# Side-chain replacements in a minibinder against phosphoribosyl-ATP pyrophosphatase

Target, phosphoribosyl-ATP pyrophosphatase from Methyloceanibacter: MSKNALDRLAATIRERRTEAADKSYTRQLLDDPIKSAKKVGEEGVEVAIAATAQDRNALLQESADLLYHFLVLLESRNIALDEVCEVLEQRMGTSGLARDKGPAG

Starting binder, 72 residues: SAERDAQIENFKKKSKRVFREIEDLIRERAPPGVSDEEALDNPSPATEREIRDILRKFFPEFAAFLKKLRNQ

Modelled complex:
């Protein structure tokens, strides 16, 4: 299996640091971590609305928007996606289940 | 329905205003000359409380809104 779309998107976002700011929405967000953080909050609300009050396609679209903005936020703060994945792997190894909420995580 | 869609759009606008308020607060309270990254990493305790108070007001309203839509 080739690298998944998230890994490819993260790499693309990093490469967009060199684009002209007046021509690239991604570049503008990368330069503005506070705005990038705001966008993630906004998209989270929109995903929840789509999931509870709209249809499957609305949820797919808003989920893609959230993932894009989340990856931009990580890059704007110099966090690689692999660092987040490592946190998740540690949680799965500790609990044996991804959704275990015990004190140890 | 058109009424349901309007309710959703109105709440999305409210949500955007709340997050804009948080963005403005972070920028206003950042010491002169710090980067955006530093402003995010080291907010004052007063700034942290203000952001928390905004979110503590907003999220119950959001939860009530979702419940209202689901019951329609």
């Amino acid at each position: 299996m080739s690298k998944n779309a998230l890994d490819r998107l993260a790499a693309t976002i990093r490469e967009r640091r060199t684009e002209a700011a007046d021509k690239s929405y991604t570049r503008q967000l990368l330069d503005d971590p506070i705005k990038s953080a705001k966008k993630v909050g906004e998209e989270g609300v929109e995903v929840a609305i789509a999931a509870t009050a709209q249809d499957r396609n609305a949820l797919l679209q808003e989920s893609a928007d959230l993932l894009y903005h989340f990856l931009v936020l990580l890059e704007s703060r110099n966090i690689a996606l692999d660092e987040v994945c490592e946190v998740l792997e540690q949680r799965m190894g500790t609990s044996g289940l991804a959704r275990d909420k015990g004190p140890a995580g | 329905s058109a009424e349901r869609d309007a309710q959703i759009e109105n709440f999305k606008k409210k949500s955007k205003r709340v997050f804009r308020e948080i963005e403005d607060l972070i920028r206003e309270r950042a010491p002169p000359g710090v980067s955006d990254e530093e402003a995010l990493d080291n907010p004052s305790p007063a700034t942290e409380r203000e952001i928390r108070d905004i979110l503590r007001k907003f999220f119950p309203e959001f939860a009530a809104f979702l419940k209202k839509l689901r019951n329609q």

The site on the target was largely helical. It offered nonpolar surface at P33 and I34 and along G41, V45, A48 and I49, with acidic residues (D31, D32, E42, E46) and basic ones (K35, K38, R77) nearby and T52, A53 and Q54 at one end.

All structures and all changes in binding were computed, and none was measured. Each design was built on and compared with the baseline, meaning the best design up to that point. The first baseline was the starting binder, which could not be placed reliably on the target.

## F62→L

For the F62→L variant, predicted binding was about the same as for the baseline. The replacement put a smaller hydrophobic side chain in helix 3. Neither version had a dependable position on the target, so contacts could not be compared, and the replacement was not kept.

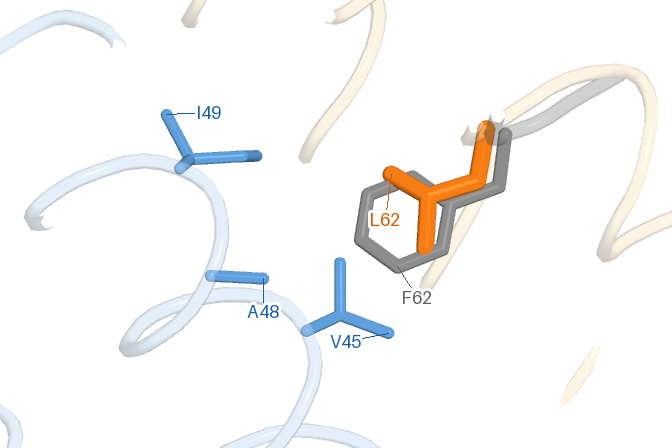
F62→L near target V45, A48 and I49, with the old side chain in gray, the new one in orange and target residues in blue. Each close-up shows one of several predicted models, with close polar atoms joined by dashes; only those that persist from model to model count as bonds in the text.

## S15→I/K16→R/R27→D/D36→Y

This variant was predicted to associate less readily than the baseline. Helix 1 gained a hydrophobic residue, exchanged one basic residue for another and underwent a charge reversal, while helix 2 traded an acid for an aromatic ring. The binding mode remained uncertain and offered no explanation. The starting binder was retained.

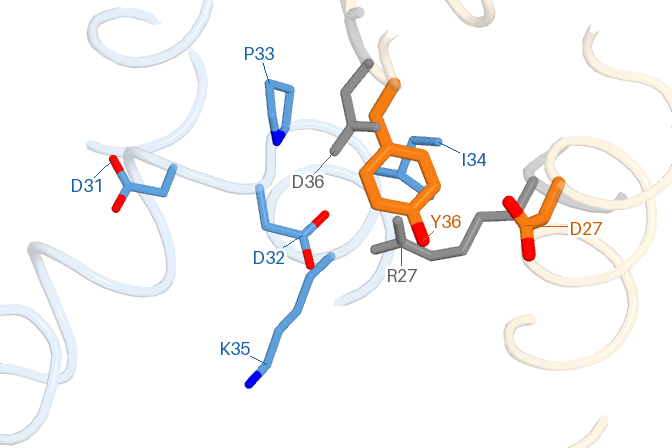
D36→Y and R27→D with target residues D31 through K35.

## E23→Q

If E23→Q were made, binding would be expected to stay much the same. With this helix 1 charge removed, the model did place the binder, and Q23 rested against target I34 and K38. That placement brought no clear advantage, and E23 stayed.

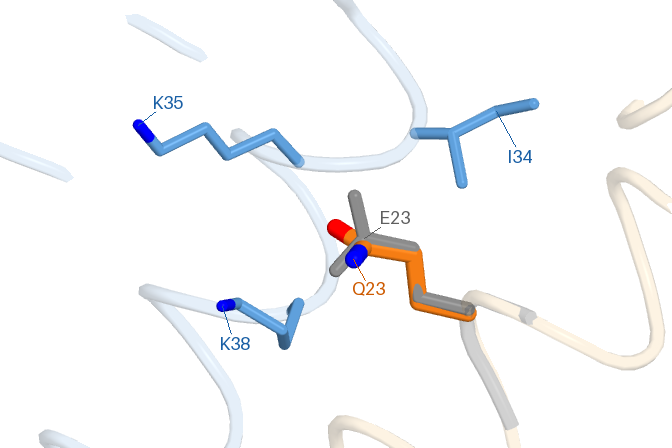
E23→Q beside target I34, K35 and K38.

## S15→K/R20→D/D36→S/R56→A

For this variant, the modelled interface bound better, and it became the baseline. The previously unplaced binder took up a defined position. In helix 1, K15 formed salt bridges with target E42 and E46 and lay against V45, while D20 paired with target K38 despite sitting near the like-charged E42. In helix 2, S36 hydrogen-bonded to target D32 and touched P33 and I34. A56, in helix 3, made no lasting contact.

Charge matching was a plausible cause, since the old R20 would have faced a lysine in this arrangement and the old D36 an aspartate. No single replacement could be credited.

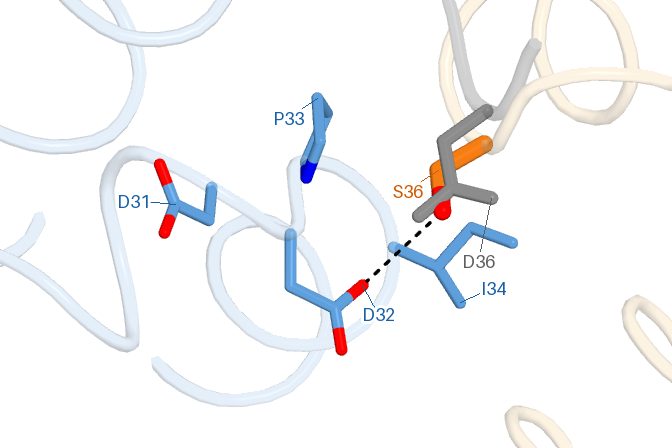
D36→S with target D31, D32, P33 and I34.

## I8→N/F19→L/E37→W/A39→I

This variant was predicted to associate far less readily and was discarded. In the baseline's helix 1, I8 had touched target I49 and Q54, and F19 had covered target K38, G41, E42 and V45. In helix 2, E37 had met target R77 and A39 had grazed target I34. The variant had no reliable placement. Loss of nonpolar surface from helix 1 may have contributed, as may the added bulk in helix 2.

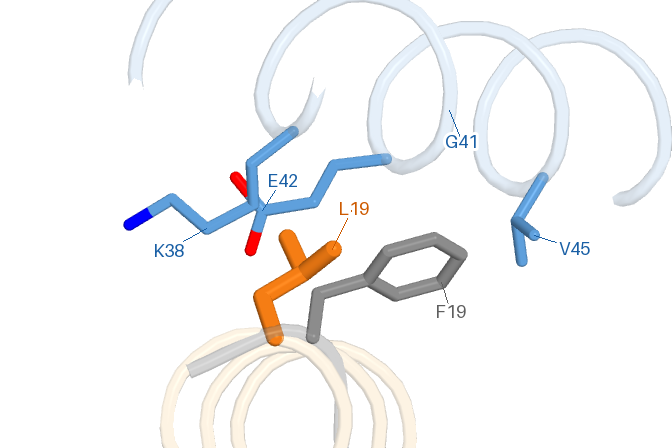
F19→L, with the variant laid onto the earlier design's pose, near target K38, G41, E42 and V45.

## K15→R

If K15→R were made, binding would be expected to suffer. K15 had bridged from helix 1 to target E42 and E46, whereas the arginine variant could not be positioned with confidence. Because the charge was unchanged, the broader guanidinium group may have fitted less well between those acids and target V45. Lysine was retained.

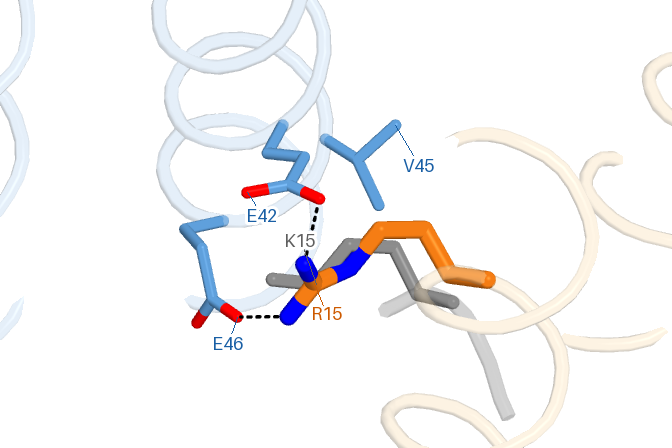
K15→R facing target E42, V45 and E46.

## P60→G/F62→L

For the P60→G/F62→L variant, computed binding was better, and both helix 3 replacements were carried forward. Position 60 made no persistent target contact before or after. F62 had touched target V45, A48 and I49, while L62 reached only I49. Binder F59 came against target V45, K15 lost its packing against target E46, and L69 left target A53.

Removing a helical proline may have let helix 3 settle differently. F62→L alone had been neutral, but in a different background, so the two contributions could not be separated.

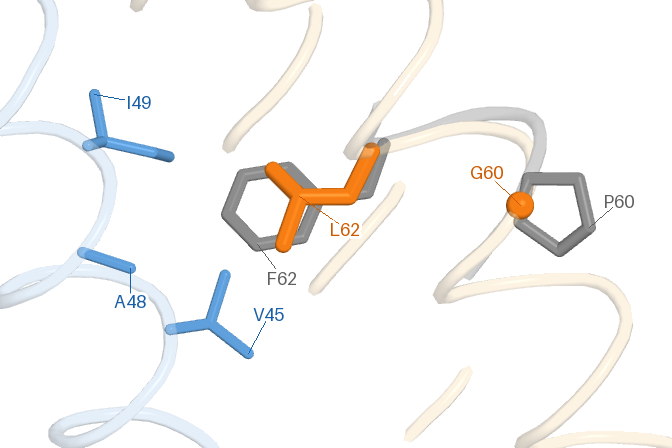
F62→L and P60→G with target V45, A48 and I49.

## R4→Y/K12→H/D41→T/F58→V

This design was computed to associate far less readily than the baseline and was dropped. All three helices were affected. R4 had hydrogen-bonded to the backbone of target A53, K12 had lain against target E46, D41 had formed a salt bridge with target R77, and F58 had covered target V45. No dependable binding mode remained, perhaps because several supports were disturbed at once.

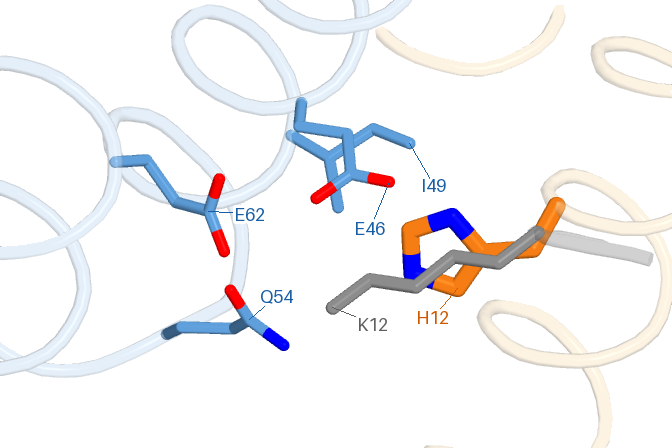
K12→H with target E46, I49, Q54 and E62.

## P43→M

If P43→M were made, binding would be expected to improve greatly, and this design became the baseline. Neither residue at this loop position made sustained contact with the target, and the only gain was packing of binder S36 against target D32. The contacts did not explain so large an effect. Releasing the proline's backbone constraint might have helped the adjoining helices to seat.

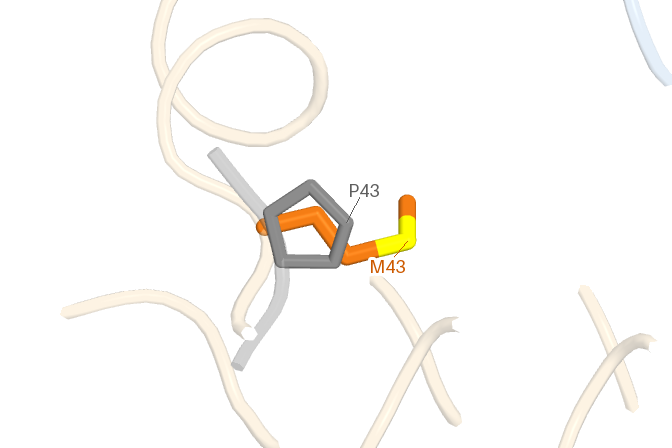
P43→M, with no target residue close enough to be drawn.

## K67→E

For the K67→E variant, predicted binding was essentially unchanged. Neither side chain at this helix 3 position engaged the target steadily, which probably explained why a charge reversal was tolerated. The baseline kept K67.

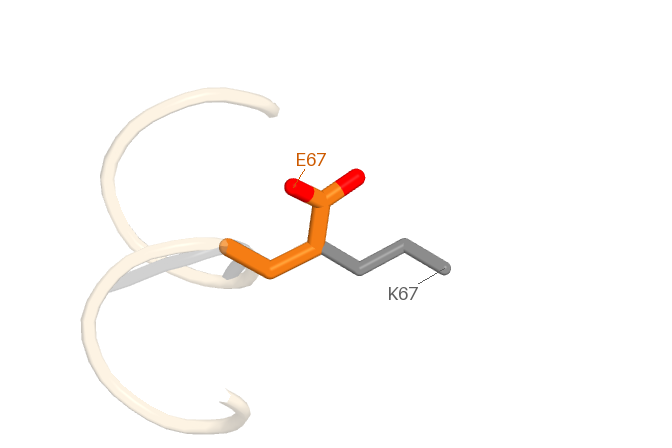
K67→E, with no target residue near enough to show.

## R29→N

The R29→N variant was predicted to associate about as readily as the baseline. This helix 1 position had no stable contact with the target in either form, so its charge appeared to matter little. The replacement was not adopted.

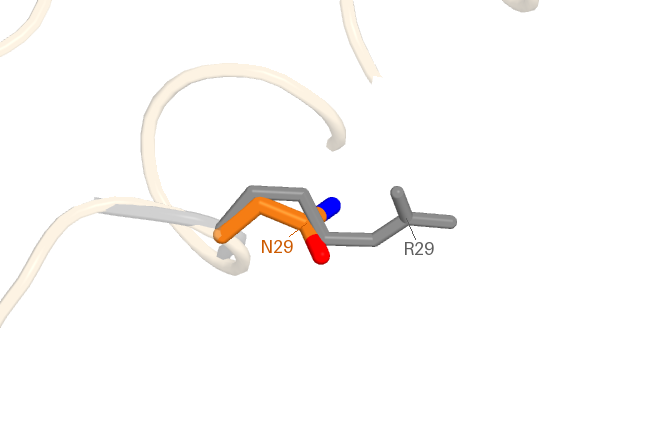
R29→N, with no target residue within drawing range.

## F19→Q

If F19→Q were made, binding would be expected to weaken severely. The phenylalanine in helix 1 had lain over target G41, between K38, E42 and V45, and the glutamine variant had no trustworthy placement. Glycine leaves a hollow on a helix surface, which a flat nonpolar ring probably filled better than a flexible amide could. F19 stayed.

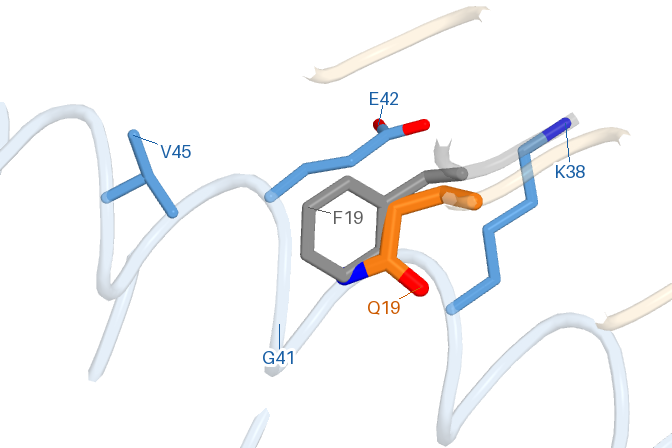
F19→Q with target K38, G41, E42 and V45.

## F19→G

For the F19→G variant, the modelled interface bound far worse. Of the ring's contacts, only a glancing touch on target K38 survived. Binder K15 lost its salt bridge to target E42, and F59 and L62 left target V45 and I49, respectively. New packing of binder R4 on target A53 and I8 on target I49 did not compensate. The ring thus appeared to support neighboring contacts as well as its own, and it was retained.

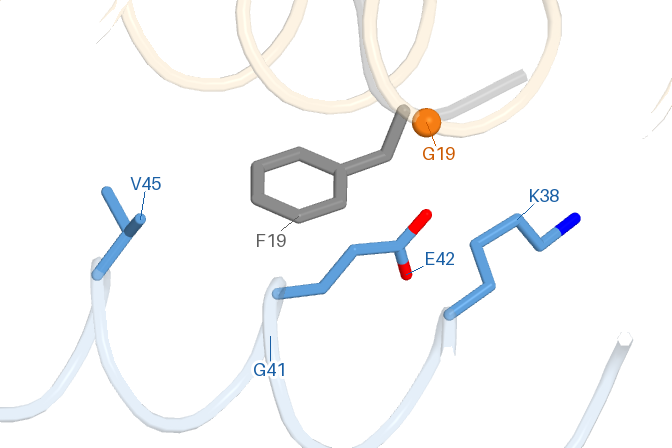
F19→G opposite target K38, G41, E42 and V45.

## F11→H

The F11→H variant was predicted to associate less readily and was not kept. F11, in helix 1, had only brushed target I49. The more polar histidine held no contact, and the salt bridge from binder K15 to target E42 disappeared. Even this peripheral residue may therefore have helped to position the helix.

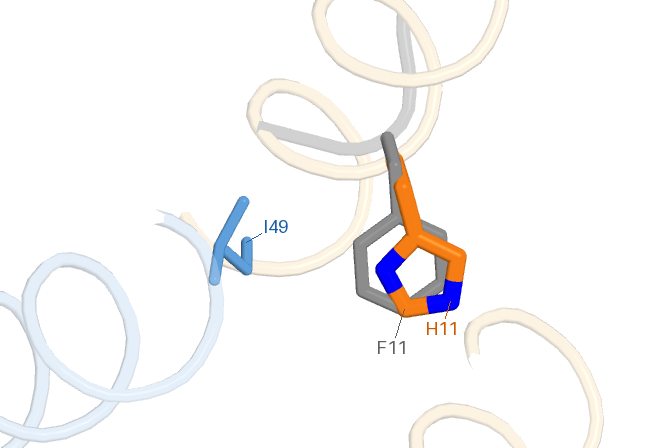
F11→H near target I49.

## F19→N

If F19→N were made, predicted binding would be badly compromised. Asparagine still met target K38 but no longer covered G41, E42 or V45. Binder K15 lost its bridge to target E42, E23 its packing on target K38, and F59 its contact with target V45. Binder K16 also came close to the like-charged target K38. As with glycine, R4 and I8 gained contacts with target A53 and I49, suggesting that helix 1 shifted without the ring. The baseline was unchanged.

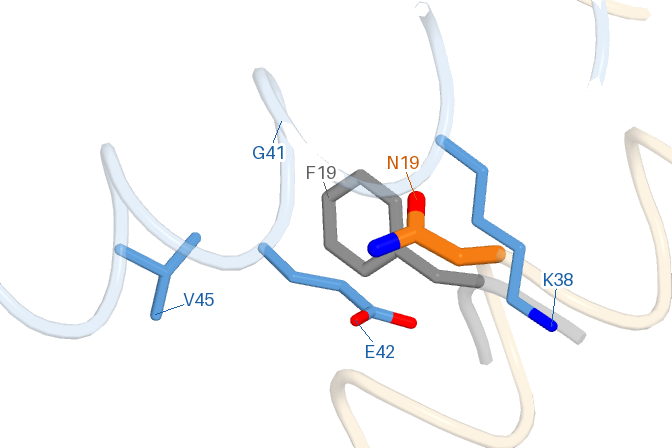
F19→N beside target K38, G41, E42 and V45.

## F59→S

For the F59→S variant, computed binding was better, and it became the baseline. F59 in helix 3 had rested on target V45, whereas serine made no lasting contact, so this change did not itself explain the gain. Binder F19 and F58 also reached target V45, and removing a ring may have eased crowding there.

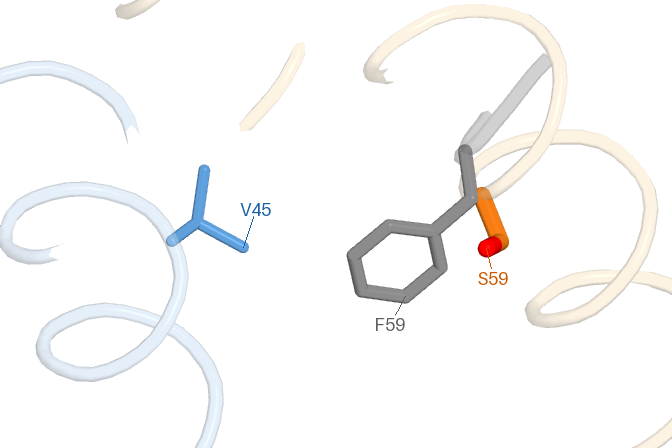
F59→S near target V45.

## R4→I/F19→M/S36→D/S59→L

This variant was predicted to associate far less readily and was discarded. It could not be placed reliably. Isoleucine could not supply R4's side-chain hydrogen bond to the backbone of target A53, and methionine lacked the ring that had covered target G41. S36 had hydrogen-bonded to target D32 and the backbone of I34, where an aspartate would risk repulsion from D32. S59 had held no contact. The individual effects were not resolved.

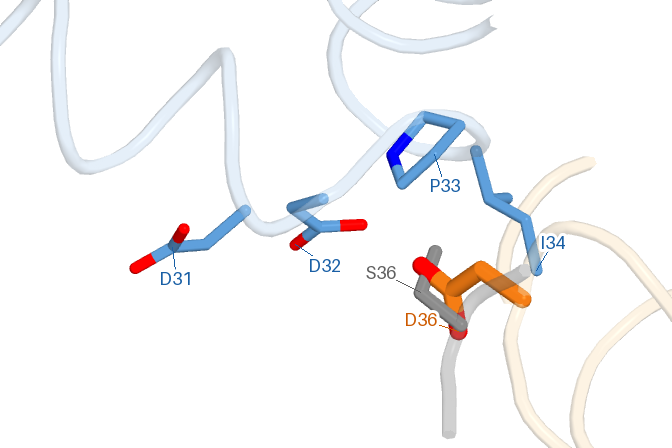
S36→D with target D31, D32, P33 and I34.

## R4→W/K15→I/D20→Q/A39→L

If these replacements were made, binding would be expected to fall sharply. W4 touched target A53 without the former hydrogen bond. I15 still lay against target E42 and V45 but could form no salt bridges, and Q20 offered target K38 a hydrogen bond in place of an ion pair. L39 made fuller contact with target I34 than alanine had.

Elsewhere, binder F11 settled on target I49, and K12 and K16 formed salt bridges with target E62 and E46, respectively. Binder S36 lost its bond to the backbone of target I34, and L66 left target T52. The new contacts apparently could not make up for those lost, and the design was not kept.

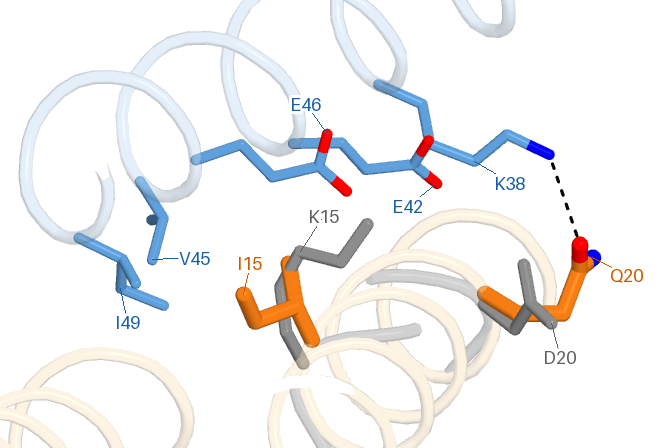
K15→I and D20→Q with target K38, E42, V45, E46 and I49.

## The final design and what the target favors

The best design carried S15→K/R20→D/D36→S/P43→M/R56→A/F59→S/P60→G/F62→L. It was predicted to bind far better than the starting binder, with a confidently modelled interface.

Final sequence: SAERDAQIENFKKKKKRVFDEIEDLIRERAPPGVSSEEALDNMSPATEREIRDILAKFSGELAAFLKKLRNQ

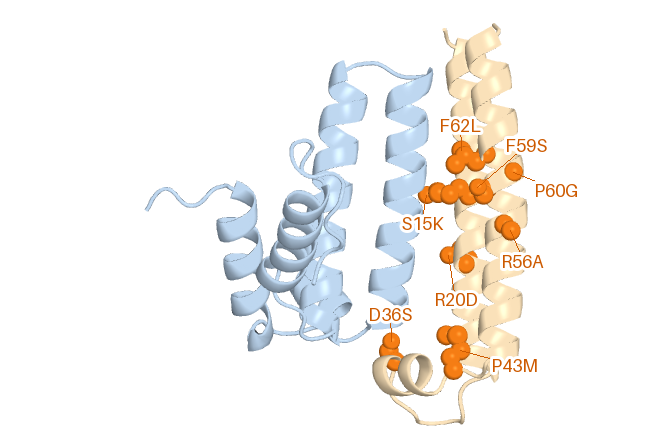
The whole final complex, with the target in pale blue, the binder in pale orange and side chains that differ from the start as orange spheres.

The predictions favored a helix 1 with phenylalanine at position 19, over target G41 and V45, and lysine at position 15, between target E42 and E46. Single replacements supported both choices, and also favored phenylalanine over histidine at position 11.

Other preferences rested on grouped replacements or modelled contacts. Binder D20 and E23 matched the charge of target K38, R27 that of target D32, and D41 that of target R77. A small hydrogen-bonding residue, S36, suited target D32 and I34, while R4 reached the backbone of target A53. Nonpolar side chains covered the remainder, with I26 and L40 on target I34, F58 and L62 on target V45, and L66 on target I49 and T52. Away from direct contact, the predictions preferred methionine to proline at binder position 43 and serine to phenylalanine at 59.

The predictions argued most clearly against glycine or a polar amide at binder position 19, and also against arginine at 15. They likewise disfavored sets of replacements that gave up matched charges and hydrogen bonds, even where nonpolar contact increased.